# A nanobody against a DUF4065 protein

The target is a DUF4065 domain-containing protein from Hyphomicrobiales, and the sequence here may be just one domain of it. Its binding site includes a loop carrying Glu52, Trp54, Gln55 and Phe56, along with helical surfaces bearing Leu25, Arg61, Phe64, Asp65, Lys68 and Tyr138, and a second loop running from Pro142 to Arg147.

Target sequence: MYEARKICNFLLANYDAVEFDITNLRINKLLYFIQVGALRQTPEGIIRNHFEAWQFGPVIRPVFDAFKGYKDAPIKAPAEYLDYASGRTIPVPHDDIREDHQKIIRREFLNYSRFTTGQLVSLSHETNGPWDLVYKAYLADPTRSPRISNQIIRQHMIGENSSTVKH

Starting nanobody: QVQLVESGGGLVQAGGSLRLSCTASGYTDGILEEAWYRQAPGKERELVAAILDIGYTQYADSVKGRFTISRDNTKNTVSLQMDSLKPEDTAVYYCNALVWDDSGDDSRGFWGQGTQVTVSS

Here is the predicted structure of the unmutated complex.
Amino acid sequence: MYEARKICNFLLANYDAVEFDITNLRINKLLYFIQVGALRQTPEGIIRNHFEAWQFGPVIRPVFDAFKGYKDAPIKAPAEYLDYASGRTIPVPHDDIREDHQKIIRREFLNYSRFTTGQLVSLSHETNGPWDLVYKAYLADPTRSPRISNQIIRQHMIGENSSTVKH
Amino acid sequence: QVQLVESGGGLVQAGGSLRLSCTASGYTDGILEEAWYRQAPGKERELVAAILDIGYTQYADSVKGRFTISRDNTKNTVSLQMDSLKPEDTAVYYCNALVWDDSGDDSRGFWGQGTQVTVSS
Repeated sequence: MYEARKICNFLLANYDAVEFDITNLRINKLLYFIQVGALRQTPEGIIRNHFEAWQFGPVIRPVFDAFKGYKDAPIKAPAEYLDYASGRTIPVPHDDIREDHQKIIRREFLNYSRFTTGQLVSLSHETNGPWDLVYKAYLADPTRSPRISNQIIRQHMIGENSSTVKH
Repeated sequence: QVQLVESGGGLVQAGGSLRLSCTASGYTDGILEEAWYRQAPGKERELVAAILDIGYTQYADSVKGRFTISRDNTKNTVSLQMDSLKPEDTAVYYCNALVWDDSGDDSRGFWGQGTQVTVSS
């Protein structure tokens, strides 16, 4: 599993942010669907960070913070961290992502890039989906953590498989 | 801790306007998003409008084109301008904020006490 800013920088290196409208809000939605897609193939997925259920759909807070300065504009530069060895802020490296994981990331990114950011928010809000269950619990007690766990995502996938006749 | 205080509710005739305000105090630097919810008698609480710290807005379909959410960062105030009010807009309106600080890993929500809006036909 990878820290989410590594996956963000992979996407930014491989896809033009203006062409694909890669904004802070949009990349957070795309990361969510990438993790959902990865969880269909591996029990742990590929993203180490947890998502939170915000009004605007699932968000990884460290990703939101890293790109906050762009507001609603396309992201023009990779997320950075302080490298203590050099004393400089440098891009989070993304060259160590396994090839089989890169294939999952590219596939899910391209599949969901067909939707607008608003459509991605609406897709994440699916009734009785992972966001909706956490959101309803948050409305009942908003001081609780709005965390969307991999377990709640996987339980939703199991429910879909059980109610859907397989070919 | 964040404390939210709503104001601007009241009685108005159908077709009229009101402006709700929500002022945040306490640890306001960590506010990530703010929203207005409403709850009519016998109904569930529903989202009306939301605004991200970075400026994105979202509206319930029933209020699109009539309501406008905005934020004044210098006063830590989020406002809801409500135009073309209808009797079905009658509800208690609640301000909500999602906040993060260094004391915990997860964000947390805070609510105001609510303000009554009554739209007469």

Residues are numbered sequentially along each chain, without an antibody numbering scheme. All structures and binding effects here are computed, not measured. Each design is built on the current lead and compared with it, beginning with the starting nanobody.

1. Would adopting Gly104Arg + Asp106Thr + Ser107Gly, all in CDR3, improve our hit? Gly104 has no lasting contact, while Ser107 hydrogen-bonds to the target's Glu52. Asp106 bonds to the target's His50, Ser145 and Arg147, but lies near the like charge of Glu52. Yes, an improvement is predicted, and this becomes the current lead. Arg104 reaches the backbone of target Thr143, Thr106 hydrogen-bonds to Glu52 and Ser145, and Gly107 keeps a backbone bond to Glu52. The binder's Asp105 takes over the salt bridge to Arg147, and its Trp100 meets Glu52. Relief of charge repulsion plausibly helps, though the substitutions share the credit.

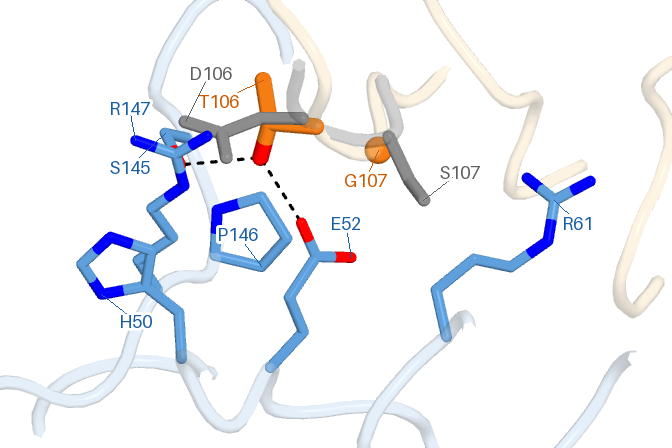
Asp106Thr and Ser107Gly near target Glu52, Ser145 and Arg147, with old side chains gray, new ones orange and target residues blue. Only one of the repeated predictions is pictured each time, with dashes for its possible hydrogen bonds; a bond that most other predictions lack is treated as absent in the text.

2. Does Gly107Asn hurt binding? This CDR3 glycine holds the target's Glu52 through a backbone hydrogen bond. Yes, it is predicted to hurt badly, and the lead stands. No reliable complex emerges, so there are no new contacts to read. The loop may need a very small residue here to lie close to the target.

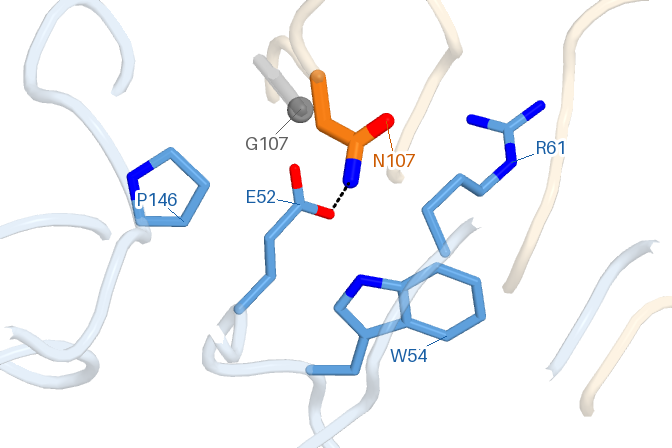
Gly107Asn with target Glu52, Trp54, Arg61 and Pro146.

3. Does Ile51Tyr + Ile54Arg + Leu98Arg make this a weaker binder? In CDR2, Ile51 only grazes the target's Phe56, while Ile54 rests against its Asn24, Phe64, Lys68 and Lys71. Leu98, in CDR3, meets target Trp54 and Tyr138. Yes, far weaker by prediction, so we keep the lead. The binding mode becomes uncertain. Arginine seems ill suited both beside lysines and against aromatic rings that favored leucine, but no single substitution can be blamed.

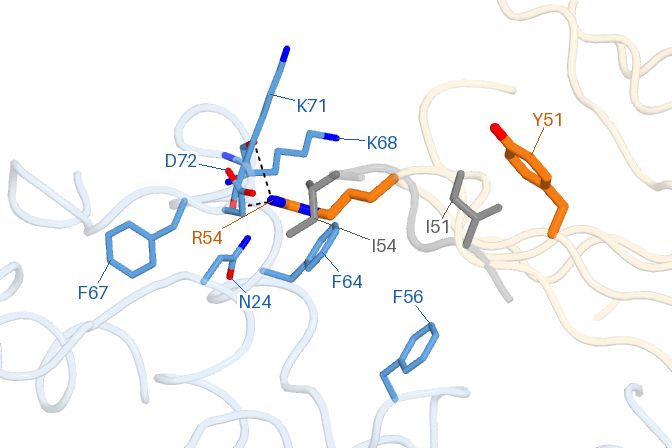
Ile54Arg and Ile51Tyr with target Asn24, Phe56, Phe64, Lys68 and Lys71.

4. Compared with the current lead, does Gly107Asp improve binding? Again we replace the CDR3 glycine whose backbone bonds to target Glu52. No, predicted binding declines steeply, and the glycine stays. The nanobody cannot be placed with confidence. An acid beside Glu52 could be repelled, but neutral asparagine fares poorly too, so size or backbone geometry is the likelier common cause.

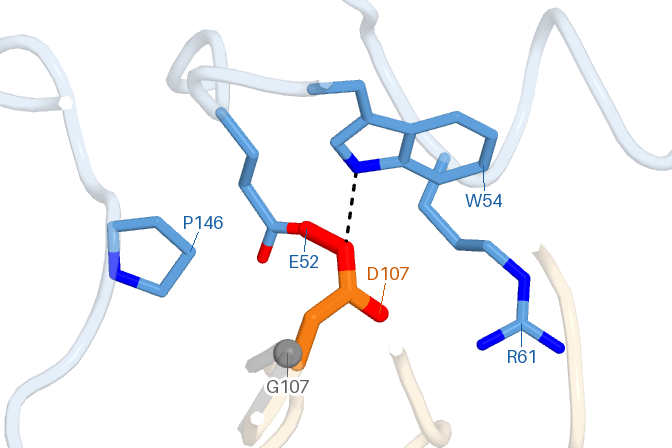
Gly107Asp with target Glu52, Trp54, Arg61 and Pro146.

5. Does Tyr56Leu strengthen binding? This CDR2 tyrosine hydrogen-bonds to the target's Thr23 and lies against its Leu25, Phe56 and Asp72. No, computed binding stays about the same, and the lead keeps tyrosine. Leucine retains Leu25 and Asp72 but gives up Thr23 and Phe56, while the binder's Ile54 slips away from target Asn24. Apparently a medium-sized hydrophobic side chain suffices here, and the hydroxyl's bond adds little.

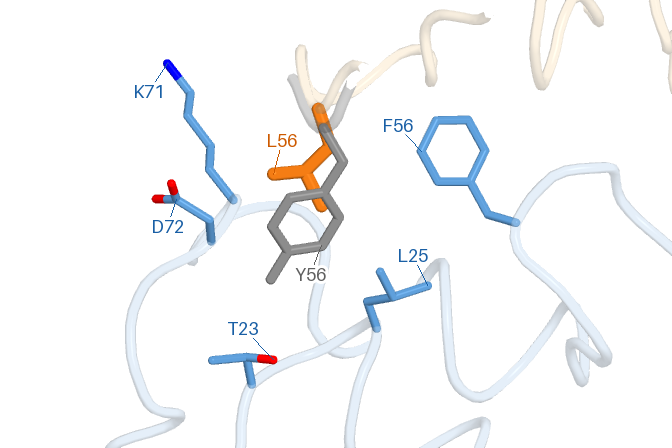
Tyr56Leu with target Thr23, Leu25, Phe56 and Asp72.

6. Does Leu52Ile + Gly107Arg + Gly109Ser affect binding? Leu52, in CDR2, nestles among the target's Trp54, Phe56 and Phe64. The CDR3 glycines make backbone bonds, Gly107 to target Glu52 and Gly109 to Pro142. It seems to: predicted binding weakens greatly, and the lead is unchanged. There is no trustworthy structure to inspect. Arginine might be expected to pair with Glu52, yet the earlier results at position 107 suggest a lack of room. The other substitutions may also contribute.

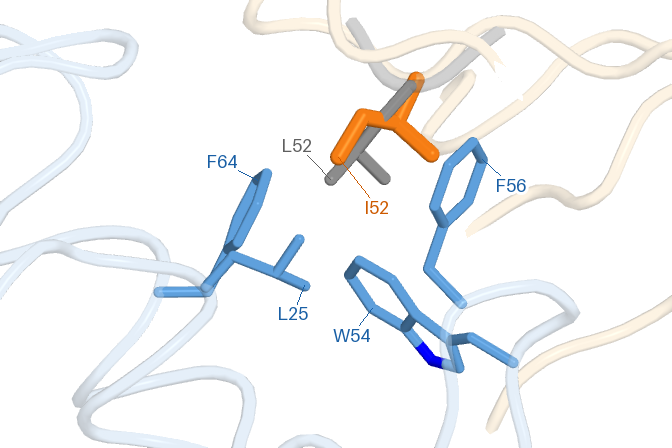
Leu52Ile, overlaid on the lead's pose, with target Leu25, Trp54, Phe56 and Phe64.

7. Would switching to Gln58Met improve our hit? This CDR2 glutamine hydrogen-bonds to the target's Gln55 and touches its Phe56. Yes, the prediction is an improvement, and Met58 joins the lead. Methionine gives up the hydrogen bond and lies against both Gln55 and Phe56. A flexible nonpolar chain probably covers this aromatic surface better than an amide, which must shed water to bind.

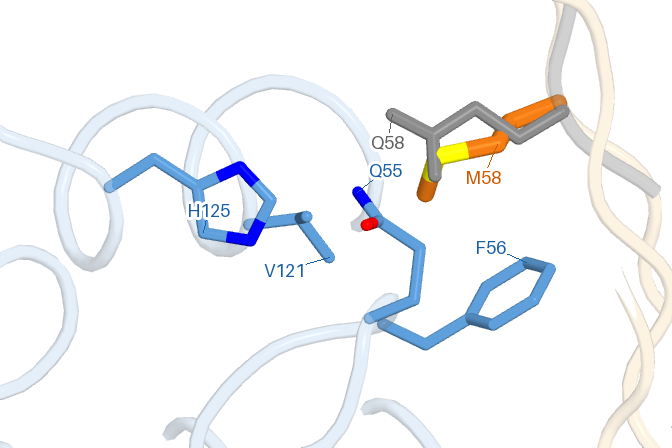
Gln58Met with target Gln55, Phe56, Val121 and His125.

8. Does Leu52Val hurt binding? The CDR2 leucine contacts the target's Trp54, Phe56 and Phe64. Yes, modelled binding suffers greatly, so leucine stays. Valine still meets both phenylalanines but loses Trp54, and the binder's Met58 loses target Gln55. Being hydrophobic is evidently not enough: valine is a carbon smaller, branches closer to the backbone, and probably leaves this aromatic pocket underfilled.

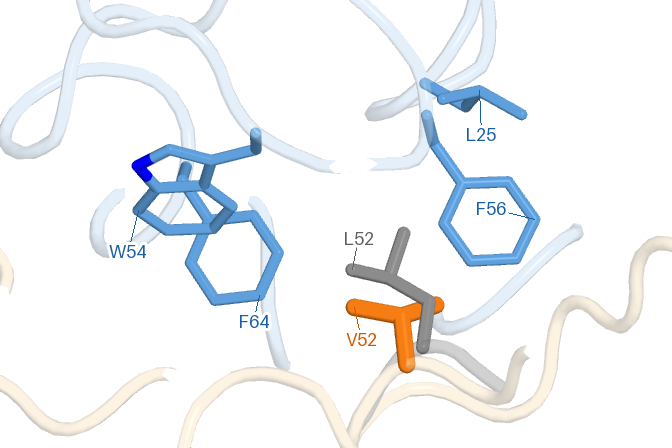
Leu52Val with target Leu25, Trp54, Phe56 and Phe64.

9. Does Ala50Leu + Tyr56Val + Met58Gln make a weaker binder? All these CDR2 residues touch the target's Phe56. Tyr56 also reaches target Thr23, Leu25 and Asp72, and Met58 meets Gln55. Yes, a far weaker one is predicted, and we retain the lead. No dependable arrangement is found. Restoring glutamine undoes an earlier gain, while leucine may crowd position 50 and valine may be too short at 56, but their shares cannot be separated.

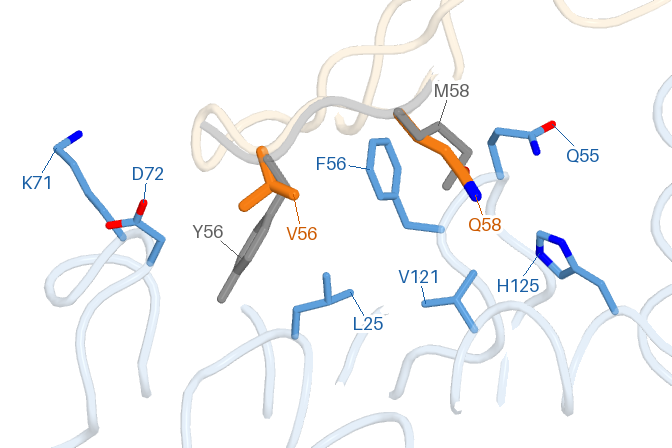
Tyr56Val and Met58Gln, overlaid on the lead's pose, with target Leu25, Gln55, Phe56 and Asp72.

10. Does the Arg108Leu version bind better than the current lead? This CDR3 arginine leans on the target's Thr143. No, predicted binding declines, and arginine is kept. Leucine touches the same threonine, so the contacts do not explain the loss. Perhaps a long polar side chain is more comfortable beside this polar loop.

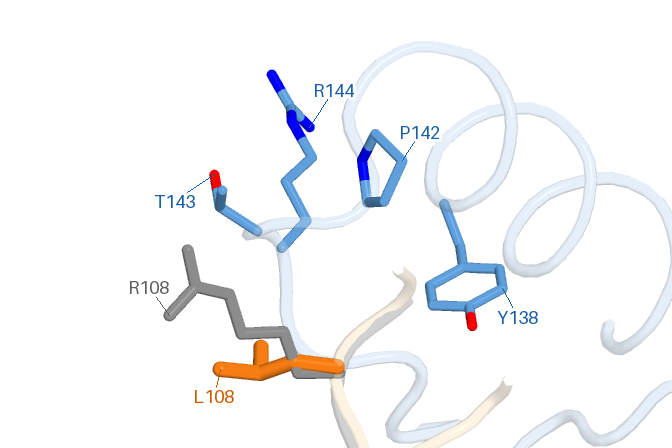
Arg108Leu with target Tyr138, Pro142, Thr143 and Arg144.

11. Does Ile54Gly + Tyr56Phe + Gly107Leu strengthen binding? In CDR2, Ile54 contacts the target's Asn24, Phe64, Lys68 and Lys71, and Tyr56 its Thr23, Leu25, Phe56 and Asp72. Gly107 anchors CDR3 to target Glu52. No, binding is expected to get much weaker, and the lead holds. The complex is too uncertain to interpret. Since leucine is tolerated at 56, phenylalanine seems a less likely cause than stripping the side chain from 54 or adding bulk at 107.

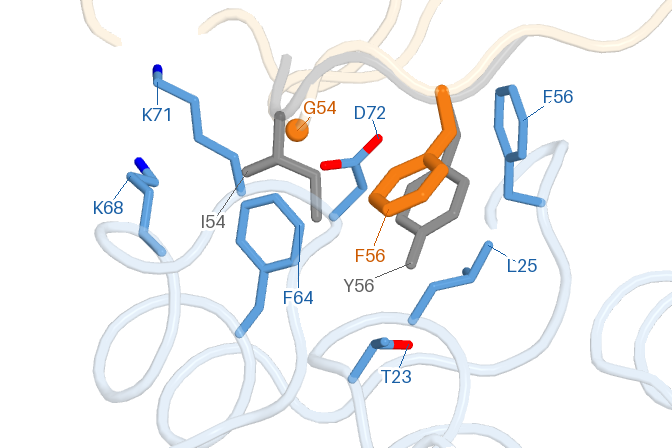
Tyr56Phe and Ile54Gly, overlaid on the lead's pose, with target Leu25, Phe56, Phe64, Lys68 and Lys71.

12. Does Leu32Tyr affect binding? This CDR1 leucine touches the target's Trp54 and Arg61. It seems to: predicted binding improves, and Tyr32 enters the lead. Tyrosine keeps those contacts, extends to target Phe64 and Asp65, and hydrogen-bonds to Asp65. The binder's Asp105 also gains a salt bridge to Arg61. The likely advantage is a ring that covers aromatic surface while delivering its hydroxyl to an acid just beyond.

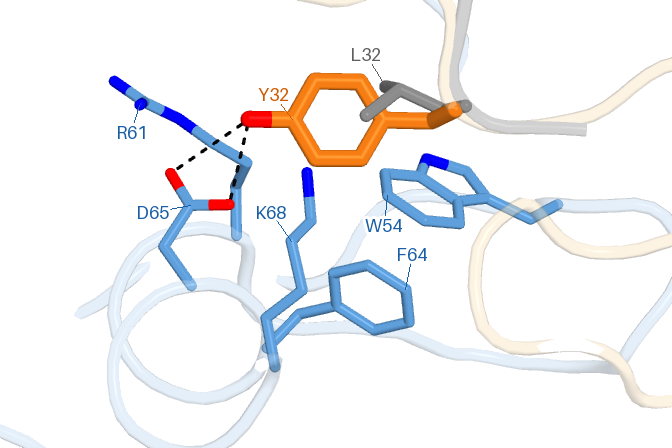
Leu32Tyr with target Trp54, Arg61, Phe64 and Asp65.

13. Would moving to Ala50Trp + Leu52Tyr + Tyr56Asn, all in CDR2, improve our hit? Ala50 meets the target's Gln55 and Phe56, Leu52 fills the pocket by Trp54, Phe56 and Phe64, and Tyr56 spans Thr23, Leu25, Phe56 and Asp72. No, a large setback is predicted, and the lead remains. Trp50 finds no new partners, Tyr52 trades target Phe56 for Leu25, and Asn56 only brushes the surface. The binder's Tyr37, Leu47 and Met58 lose contacts with target Gln55. New hydrogen bonds, from binder Tyr32 to Arg61 and Asn96 to Gln55, do not compensate. The added bulk may pry apart a close fit.

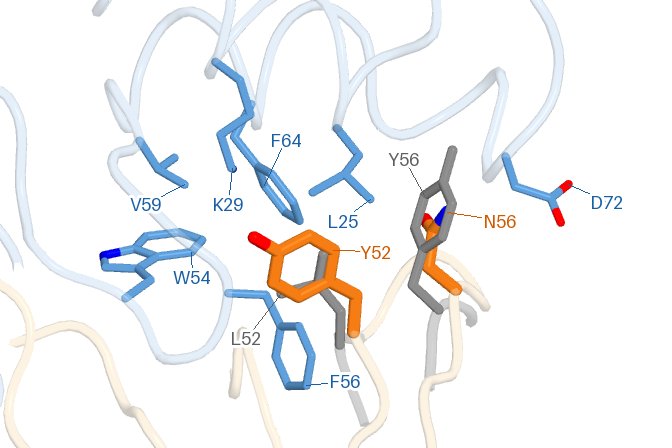
Leu52Tyr and Tyr56Asn with target Leu25, Trp54, Phe56, Phe64 and Asp72.

14. Does Ala50Glu + Leu52Phe + Asp105Ala hurt binding? In CDR2, Ala50 sits against the target's Gln55 and Phe56, and Leu52 against Trp54, Phe56 and Phe64. Asp105, in CDR3, forms a salt bridge with target Arg61 and a backbone bond to Arg147. Yes, it hurts severely in the prediction, so the lead carries on. No convincing complex results. Burying an acid, crowding the pocket and removing a salt bridge could each be responsible.

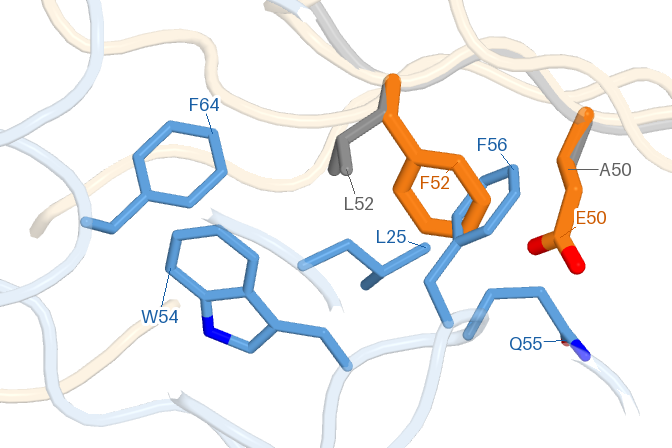
Leu52Phe and Ala50Glu, overlaid on the lead's pose, with target Trp54, Gln55, Phe56 and Phe64.

15. Does Ile51Ala make a weaker binder? This CDR2 isoleucine makes only glancing contact with the target's Phe56. No, predicted binding is essentially unchanged, and the lead keeps isoleucine. Alanine is just as peripheral to Phe56. This side chain probably faces the nanobody's own core, so trimming it matters little to the interface.

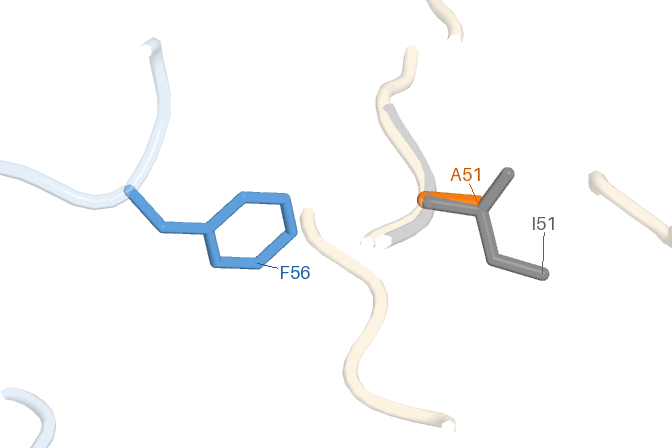
Ile51Ala with target Phe56.

16. Compared with the current lead, does Tyr32Leu + Met58Arg + Leu98Phe improve binding? Tyr32, in CDR1, meets the target's Trp54, Arg61, Phe64 and Asp65. Met58, in CDR2, covers target Gln55 and Phe56, and Leu98, in CDR3, touches Trp54 and Tyr138. No, computed binding declines sharply, and the lead is retained. Leu32 keeps only Trp54 and Arg58 only Phe56, although Phe98 adds target Pro146. The binder's Arg104, Asp105 and Thr106 lose polar links to Thr143, Arg61 and Ser145, respectively. Replacing residues that each brought a gain probably explains much of this, leaving Phe98's own effect unknown.

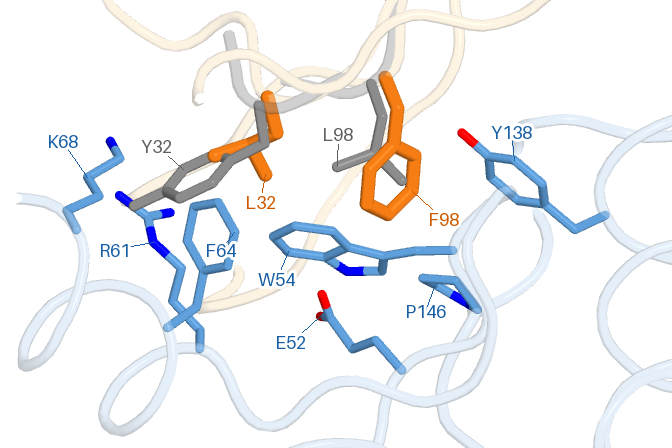
Tyr32Leu and Leu98Phe with target Trp54, Arg61, Phe64, Tyr138 and Pro146.

17. Does Ile54Leu + Gly107Leu + Gly109Leu strengthen binding? Ile54, in CDR2, rests on the target's Asn24, Phe64, Lys68 and Lys71. In CDR3, the backbone of Gly107 bonds to target Glu52, and that of Gly109 to Tyr138 and Pro142. No, predicted binding gets far weaker, and the lead stays. Leu54 keeps the same partners. Leu107 touches target Glu52, Trp54 and Pro146 and shifts its backbone bond to Tyr138, while Leu109 meets Tyr138, Leu139 and Pro142 without the glycine's hydrogen bonds. The binder's Trp100, Arg104 and Asp105 lose Glu52, Thr143 and Arg61, respectively. The leucines probably force CDR3 to rearrange, at a cost their added contacts cannot repay.

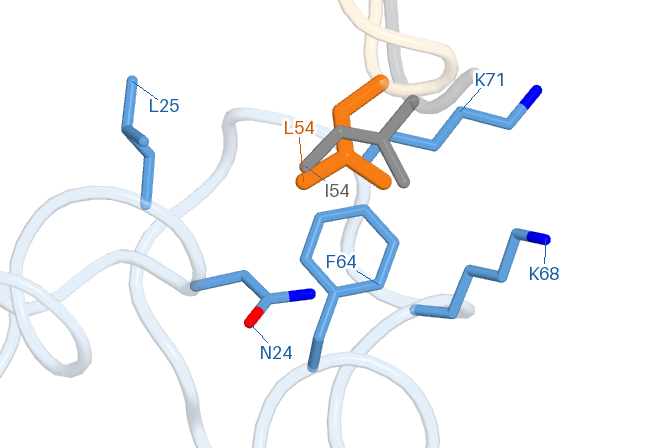
Ile54Leu with target Asn24, Leu25, Phe64, Lys68 and Lys71.

The best design overall is design 12, carrying Leu32Tyr + Gln58Met + Gly104Arg + Asp106Thr + Ser107Gly. It is predicted to bind far better than the starting nanobody, with a confidently modelled interface.

Final nanobody: QVQLVESGGGLVQAGGSLRLSCTASGYTDGIYEEAWYRQAPGKERELVAAILDIGYTMYADSVKGRFTISRDNTKNTVSLQMDSLKPEDTAVYYCNALVWDDSRDTGRGFWGQGTQVTVSS

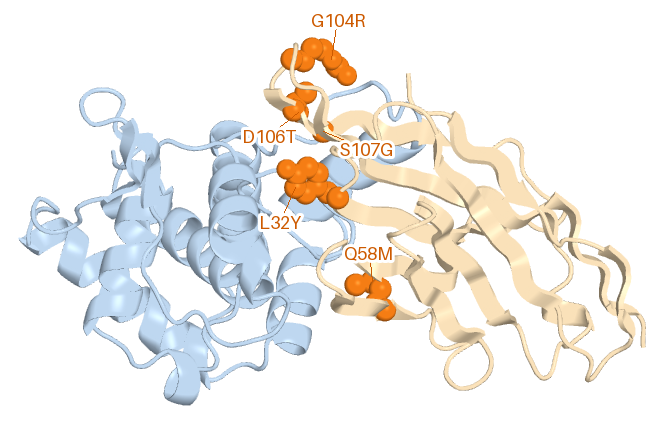
The whole final complex, with the target pale blue, the binder pale orange and side chains that differ from the start as orange spheres.

So what does this target want? The predictions favor well-fitted nonpolar side chains around its Trp54, Phe56 and Phe64. On the binder, that means leucine at 52, methionine at 58, and tyrosine at 32, where the hydroxyl can reach target Asp65. Position 56 accepts tyrosine or leucine, and 51 tolerates alanine. Ala50, Ile54 and Leu98 look worth keeping, though they are changed only in combinations. The binder's Glu33, Tyr37, Asp53 and Trp111 also contribute contacts but are never varied.

In CDR3, the predictions favor a close-lying polar loop: Arg104 and Arg108 by target Thr143, Asp105 paired with Arg61, neutral Thr106 beside Glu52, and glycine at 107 and probably 109. They disfavor larger side chains at 107, valine at 52 and leucine at 108, and, less certainly, bulk or charge at 50 and an acid at 106.